Researcher: The target is the copper chaperone CopZ from Pedobacter cryoconitis: MKMLGLEISNLKDGYCISTVTLSVLNTPGAYLIAVLPGIMVISYEPLLTSVEKIMRAVTRLGYKIKKIVQ

The starting nanobody, numbered sequentially along its chain, is: QVQLVESGGGSVQAGGSLRLSCVASGDTSGINVMGWFRQAPGKEREGVAALVKFVRRAYYADSVKGRFTVSLDNAKNTVYLQMNSLKPEDTALYYCAAGSSVLLTEFDPSSYKYWGQGTQVTVSA

This is the structural model for those sequences.
Amino acid sequence: MKMLGLEISNLKDGYCISTVTLSVLNTPGAYLIAVLPGIMVISYEPLLTSVEKIMRAVTRLGYKIKKIVQ
Amino acid sequence: QVQLVESGGGSVQAGGSLRLSCVASGDTSGINVMGWFRQAPGKEREGVAALVKFVRRAYYADSVKGRFTVSLDNAKNTVYLQMNSLKPEDTALYYCAAGSSVLLTEFDPSSYKYWGQGTQVTVSA
């Protein structure tokens, strides 16, 4: 398991946070550690998924990722 | 079990500075968010600052933005609250809090499982 932090632009209201959360959770091998306004911390299994797949789960909804922490 | 111990409170005149510390001990592996709360006599407990450990992202109440800074020394399991330009309105009992995961808001006390005993900050005019 590896850790990934995402700073996500304009992720403030509860509906938007819930929508992005569900998209990330539908990524096999990704697990949420923490979610706050503008921030997601994700644990993932490198054998099942990747940083790129997790990032696409966010960006395909139209959100921008401002910063990545590994 | 996690234990939180605050220190660094005291009395200062308005315009002064204080630095609060919160040392976390025990099984801290599941702690992902650290927060500072305060409660003045006759008022409800309010959030002051919060820090998401992994990304080191801080959140502040509007009333303290620009004056207070939260930071983390990971090696010491210690979170700090640097309080500058203190005002009499900042007088309160300050609590450290810790949580494992937080959805929606950074300042909901129900999201924080562990709490310290508090340290008093008194700011005189």
């Amino acid at each position: 398991m590896k850790m990934l932090g995402l700073e996500i632009s304009n992720l403030k209201d509860g509906y938007c946070i819930s929508t992005v959360t569900l998209s990330v959770l539908n990524t096999p091998g990704a697990y949420l550690i923490a979610v706050l306004p503008g921030i997601m911390v994700i644990s993932y299994e490198p054998l099942l998924t990747s940083v790129e797949k997790i990032m696409r789960a966010v960006t395909r909804l139209g959100y921008k990722i401002k910063k990545i922490v590994q | 079990q996690v234990q939180l111990v605050e220190s660094g409170g005291g009395s200062v005149q308005a315009g002064g500075s204080l630095r609060l510390s919160c040392v976390a001990s025990g099984d801290t592996s599941g702690i992902n968010v650290m927060g500072w709360f305060r409660q003045a006599p006759g008022k409800e407990r309010e959030g002051v600052a919060a820090l998401v450990k992994f990304v080191r992202r801080a959140y502040y109440a509007d009333s303290v933005k620009g004056r207070f800074t939260v930071s983390l020394d990971n090696a010491k399991n210690t979170v700090y609250l640097q309080m500058n330009s203190l005002k009499p309105e900042d007088t309160a009992l300050y609590y450290c809090a810790a949580g494992s995961s937080v959805l929606l808001t950074e300042f909901d006390p129900s999201s924080y499982k562990y709490w310290g005993q508090g340290t008093q900050v008194t700011v005189s005019a």

Modeller: All structures and binding outcomes here are computed, not measured.

Researcher: The first round is V55P in the nanobody's CDR2, where valine rests against target G5, I39 and V69. What happens?

Modeller: The calculation strongly disfavors it and finds no reliable complex. Proline restricts the backbone and removes an amide hydrogen, which may distort the loop.

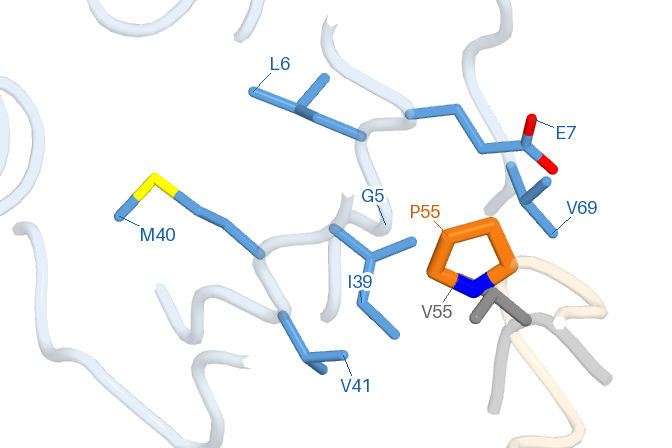
V55P near target G5, I39 and V69, with the old side chain gray, the new one orange and target residues blue. In every panel, a dashed line is a polar contact in that particular model; only those that persist from model to model count as bonds in the text.

Researcher: What about F54W+R57K+S101D+V102P? In CDR2, F54 covers target M3, L4, G5, V41, V69 and Q70, while R57 touches I39 and forms a salt bridge with E7. In CDR3, S101 and V102 graze target I33 and V35, respectively.

Modeller: Predicted binding is essentially unchanged. W54 touches only target M3 and V41, K57 loses the salt bridge, and D101 makes no lasting contact. P102 meets target L32 and I33 and forms a backbone hydrogen bond with V35, so gains may offset losses.

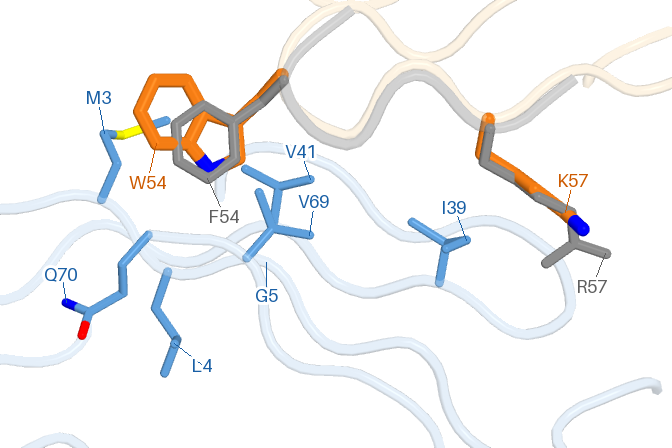
F54W+R57K beside target M3, I39 and V41.

Researcher: And Y59I? This CDR2 tyrosine lies against target L36 and P37, hydrogen-bonding to the P37 backbone.

Modeller: Predicted affinity is about the same. Isoleucine keeps both packing contacts without the hydrogen bond, suggesting that bond is dispensable.

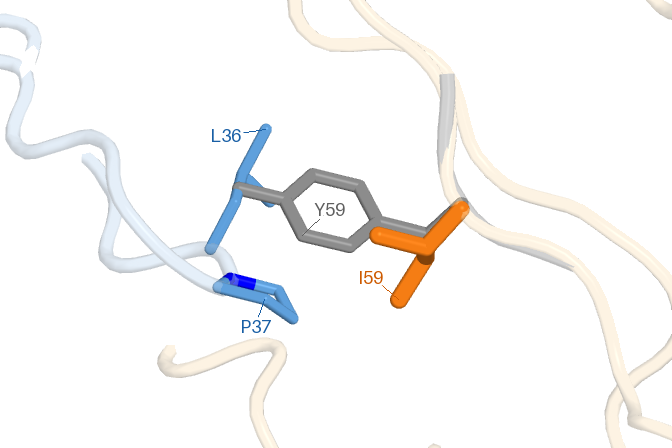
Y59I by target L36 and P37, with the old binder laid onto the new pose.

Researcher: How does F54G fare, removing the ring that spans the target patch around M3, V41 and V69?

Modeller: It underperforms badly in silico, with no dependable pose. Glycine probably leaves that hydrophobic strand surface uncovered and loosens the loop.

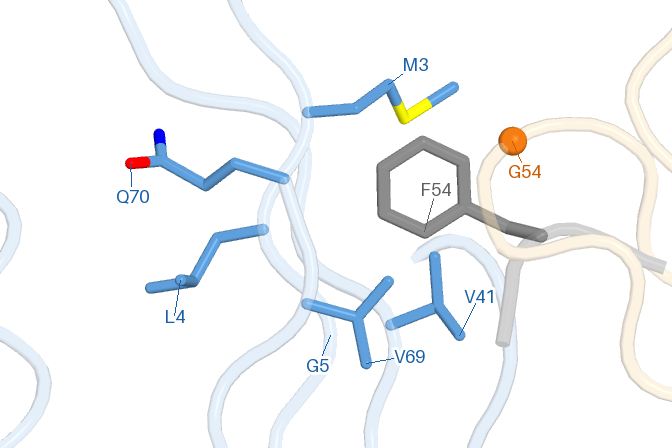
F54G opposite target M3, V41 and V69.

Researcher: Suppose F54V puts a small branched side chain on that patch?

Modeller: Predicted binding holds level. V54 touches only target V41, but binder V55 also reaches V41 and V102 gains a backbone hydrogen bond to target I33. These shifts may compensate for the lost ring.

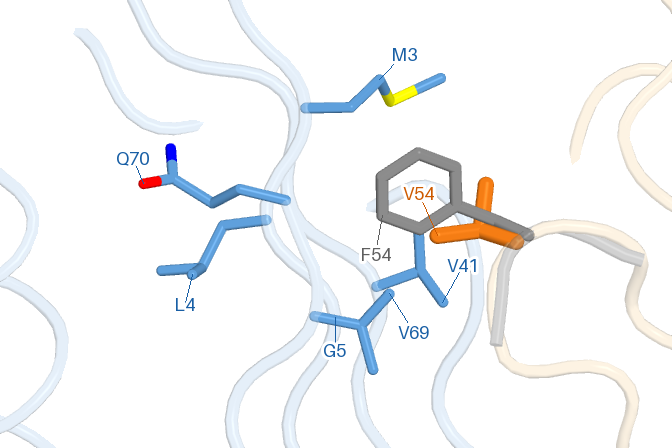
F54V facing target M3, V41 and V69.

Researcher: What if F54D replaces the same ring with an acid?

Modeller: That is predicted to impair binding severely, and no credible complex emerges. Burying a carboxylate against nonpolar residues is likely costly.

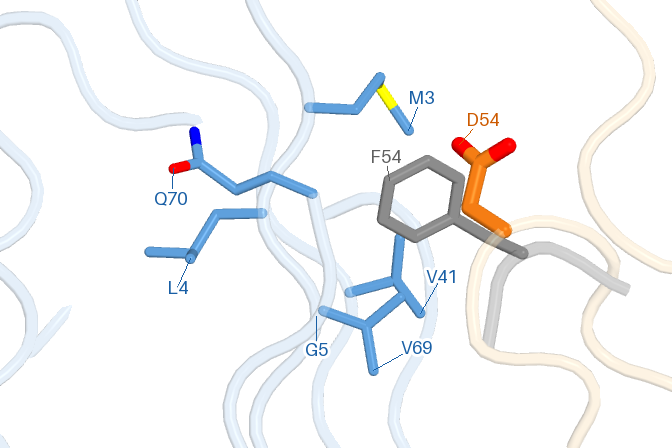
F54D near target M3, V41 and V69.

Researcher: What does S101A do, where serine just brushes target I33?

Modeller: The calculation is indifferent. Alanine makes no consistent contact, so the serine hydroxyl apparently contributes little.

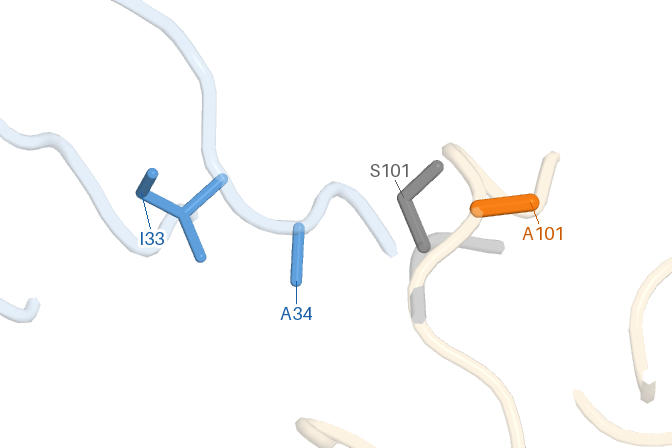
S101A beside target I33 and A34.

Researcher: And V33S in CDR1, whose valine only skims target L36?

Modeller: Predicted affinity is far lower, with no trustworthy pose. So faint a contact doesn't explain it; the valine may support the nanobody's own loops.

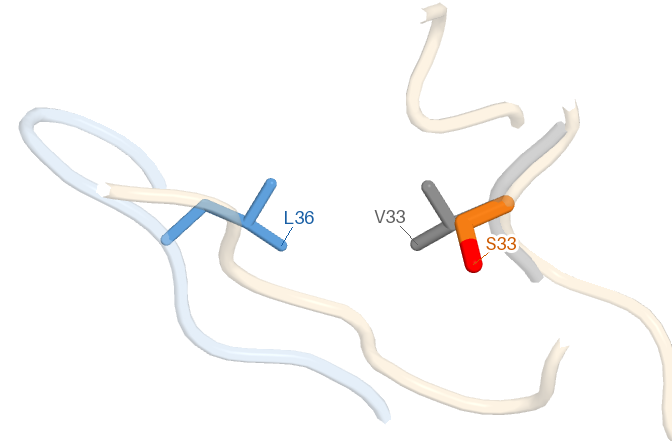
V33S near target L36, with the variant laid onto the earlier design's pose.

Researcher: How about F54E, swapping the ring over target M3 and V41 for a longer acid?

Modeller: It is heavily disfavored by the calculation, again without a convincing complex. The extra methylene presumably cannot offset a charge on this greasy surface.

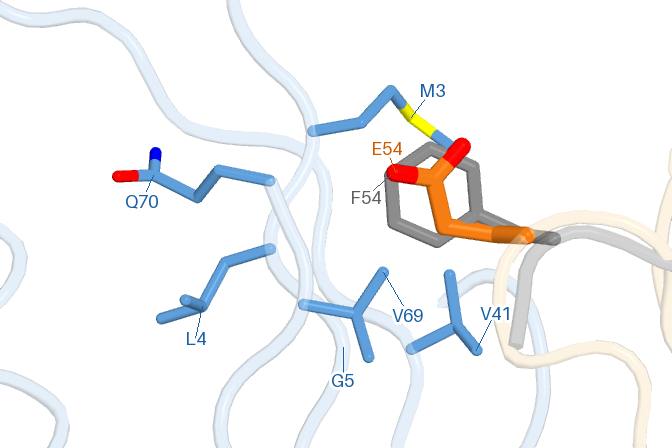
F54E opposite target M3, V41 and V69.

Researcher: What follows from S101N, replacing the serine that grazes target I33?

Modeller: Predicted binding is greatly improved, making this the current lead. N101 hydrogen-bonds to the target L32 backbone, V102 gains a backbone bond to target I33, and L103 packs against target A34. The amide probably helps align CDR3 along this strand, outweighing the loss of R57's salt bridge.

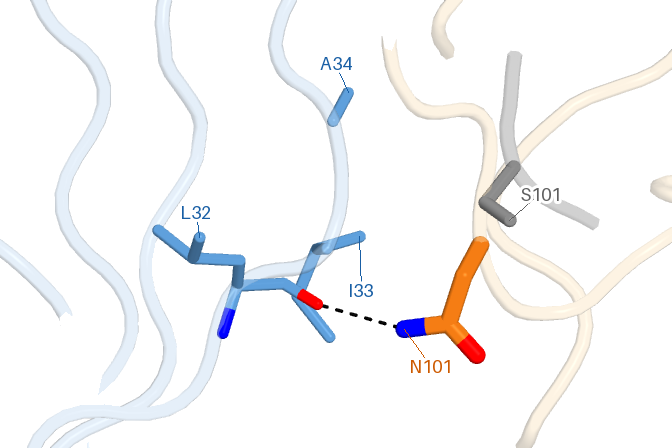
S101N alongside target L32, I33 and A34.

Researcher: With N101 in place, what about F54A, trimming the ring on the M3 patch to a methyl?

Modeller: It substantially underperforms the current lead in silico. A54 reaches only target V41. Valine made that same lone contact earlier, so alanine's smaller bulk may be the problem.

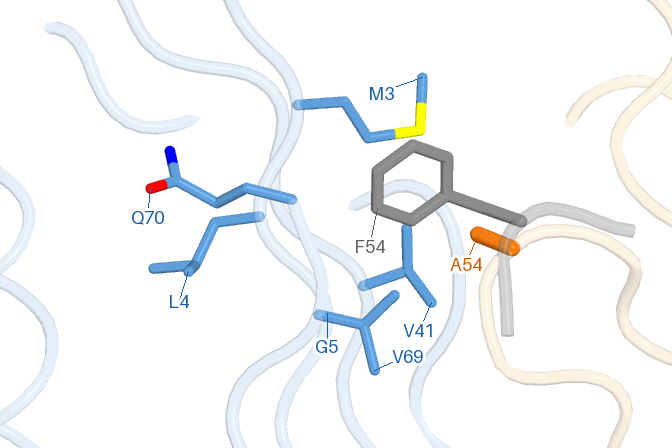
F54A facing target M3, V41 and V69.

Researcher: Consider F54L+R56G+N101S+L103R. F54 covers its patch, R56 has no stable target contact, N101 bonds to target L32, and L103 sits on target A34 and V35.

Modeller: Predicted binding is sharply reduced. L54 retains target M3, L4 and V69, and G56 makes no regular contact. S101 touches target I33 but loses the hydrogen bond, while R103 merely skims the target. Undoing N101 and putting a charge at 103 are plausible causes, though neither is isolated here.

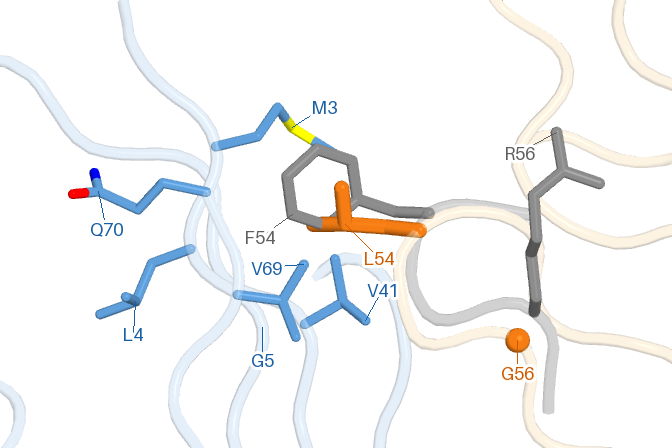
F54L+R56G near target M3, L4 and V69.

Researcher: And L104G? This CDR3 leucine contacts target G14 and the helix residue I17, while its backbone bonds to target V35.

Modeller: It is predicted to improve binding and joins N101 in the current lead. G104 keeps the backbone bond and gives up the packing. Lost contacts don't explain a gain; perhaps glycine relieves crowding or backbone strain.

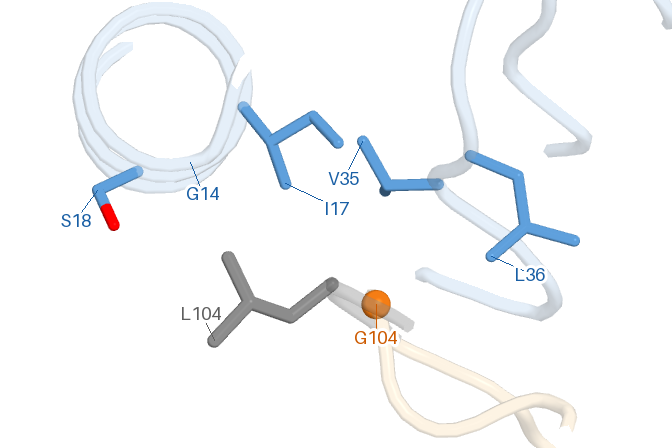
L104G near target G14, I17 and V35.

Researcher: How does F54V do in this background, where the ring still spans target M3 through G5, V41, V69 and Q70?

Modeller: Predicted affinity is lower this time. V54 touches target M3 and V41, and binder V55 loses target V69. With CDR3 already bonded to the strand, there may be less compensation available than before.

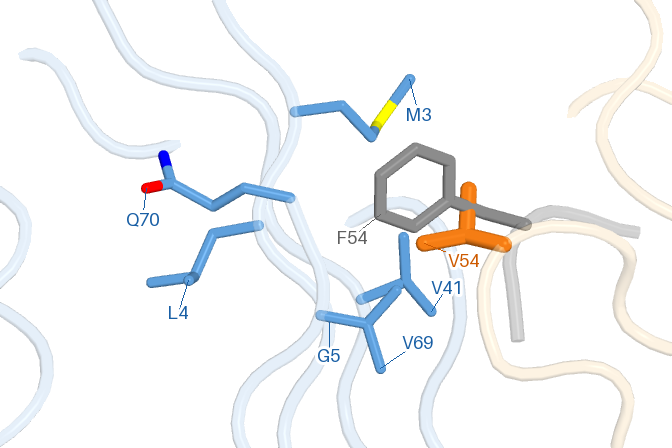
F54V beside target M3, V41 and V69.

Researcher: What about N32R+R57K+N101T+E106F? Binder N32 in CDR1 touches target I33, R57 touches I39, N101 bonds to L32, and E106 in CDR3 rests on L36.

Modeller: The calculation disfavors this set by a wide margin. R32 and K57 keep those contacts, T101 trades the hydrogen bond for packing on target I33, and F106 hardly reaches target L36. Losing the asparagine's bond may matter, but any of the substitutions could contribute.

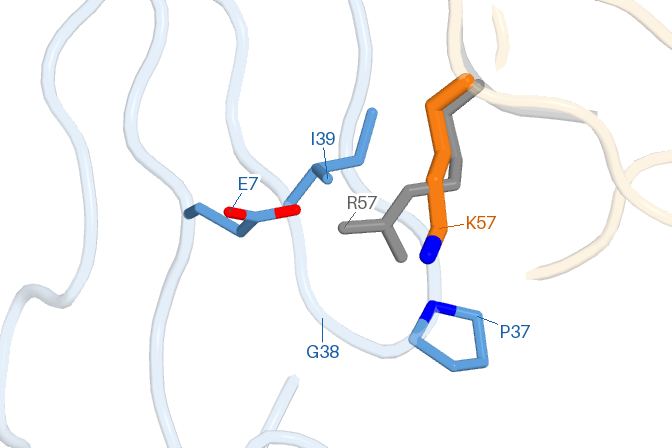
R57K near target E7 and I39.

Researcher: And F54L+G99A+T105V+E106P? F54 covers the M3 patch; in CDR3, G99 has no persistent target contact, T105 grazes target L36, and E106 lies against it.

Modeller: This outperforms the current lead in silico and replaces it. L54 contacts target M3, L4 and V69, A99 stays off the target, V105 brushes target L36, and P106 packs on it. Binder L103 also gains target L32. Alanine and proline may stiffen CDR3, but no single substitution can be credited.

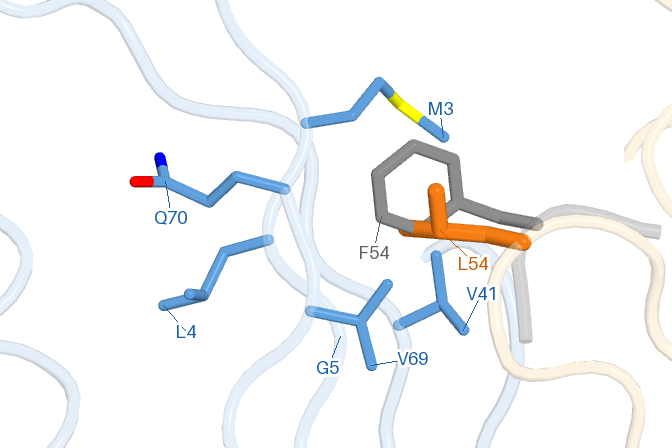
F54L against target M3, L4 and V69.

Researcher: Which design comes out best overall?

Modeller: The one carrying F54L+G99A+S101N+L104G+T105V+E106P, with a confidently modelled interface and predicted binding far above the start: QVQLVESGGGSVQAGGSLRLSCVASGDTSGINVMGWFRQAPGKEREGVAALVKLVRRAYYADSVKGRFTVSLDNAKNTVYLQMNSLKPEDTALYYCAAASNVLGVPFDPSSYKYWGQGTQVTVSA

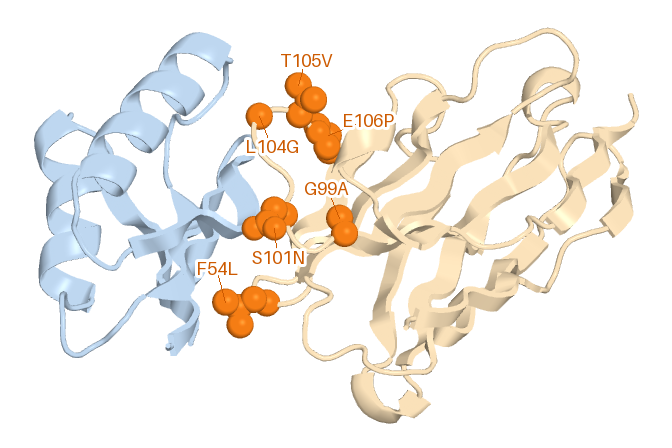
The whole final complex, with the target pale blue, the binder pale orange and side chains that differ from the start as orange spheres.

Researcher: So what does this target want from a binder?

Modeller: The predictions favor hydrophobic cover on its strands, combined with backbone hydrogen bonds. In CDR2, that means a sizeable nonpolar residue at 54, such as phenylalanine or leucine, over target M3, L4 and V69, with V52 and V55 against target I39. Y59 packs on target L36 and P37, though isoleucine also serves. R57 pairs with target E7 in the best design, but that bridge seems optional.

In CDR3, they favor asparagine at 101 bonding to the target L32 backbone, and the backbones of V102 and G104 pairing with target I33 and V35. Nonpolar L103 covers target L32, A34 and V35, while position 104 does better with glycine than leucine.

They disfavor glycine, alanine or acids at binder position 54, proline at 55 and serine at 33. Valine at 54 is tolerated only in the starting background, so a neutral substitution may not stay neutral as the design changes.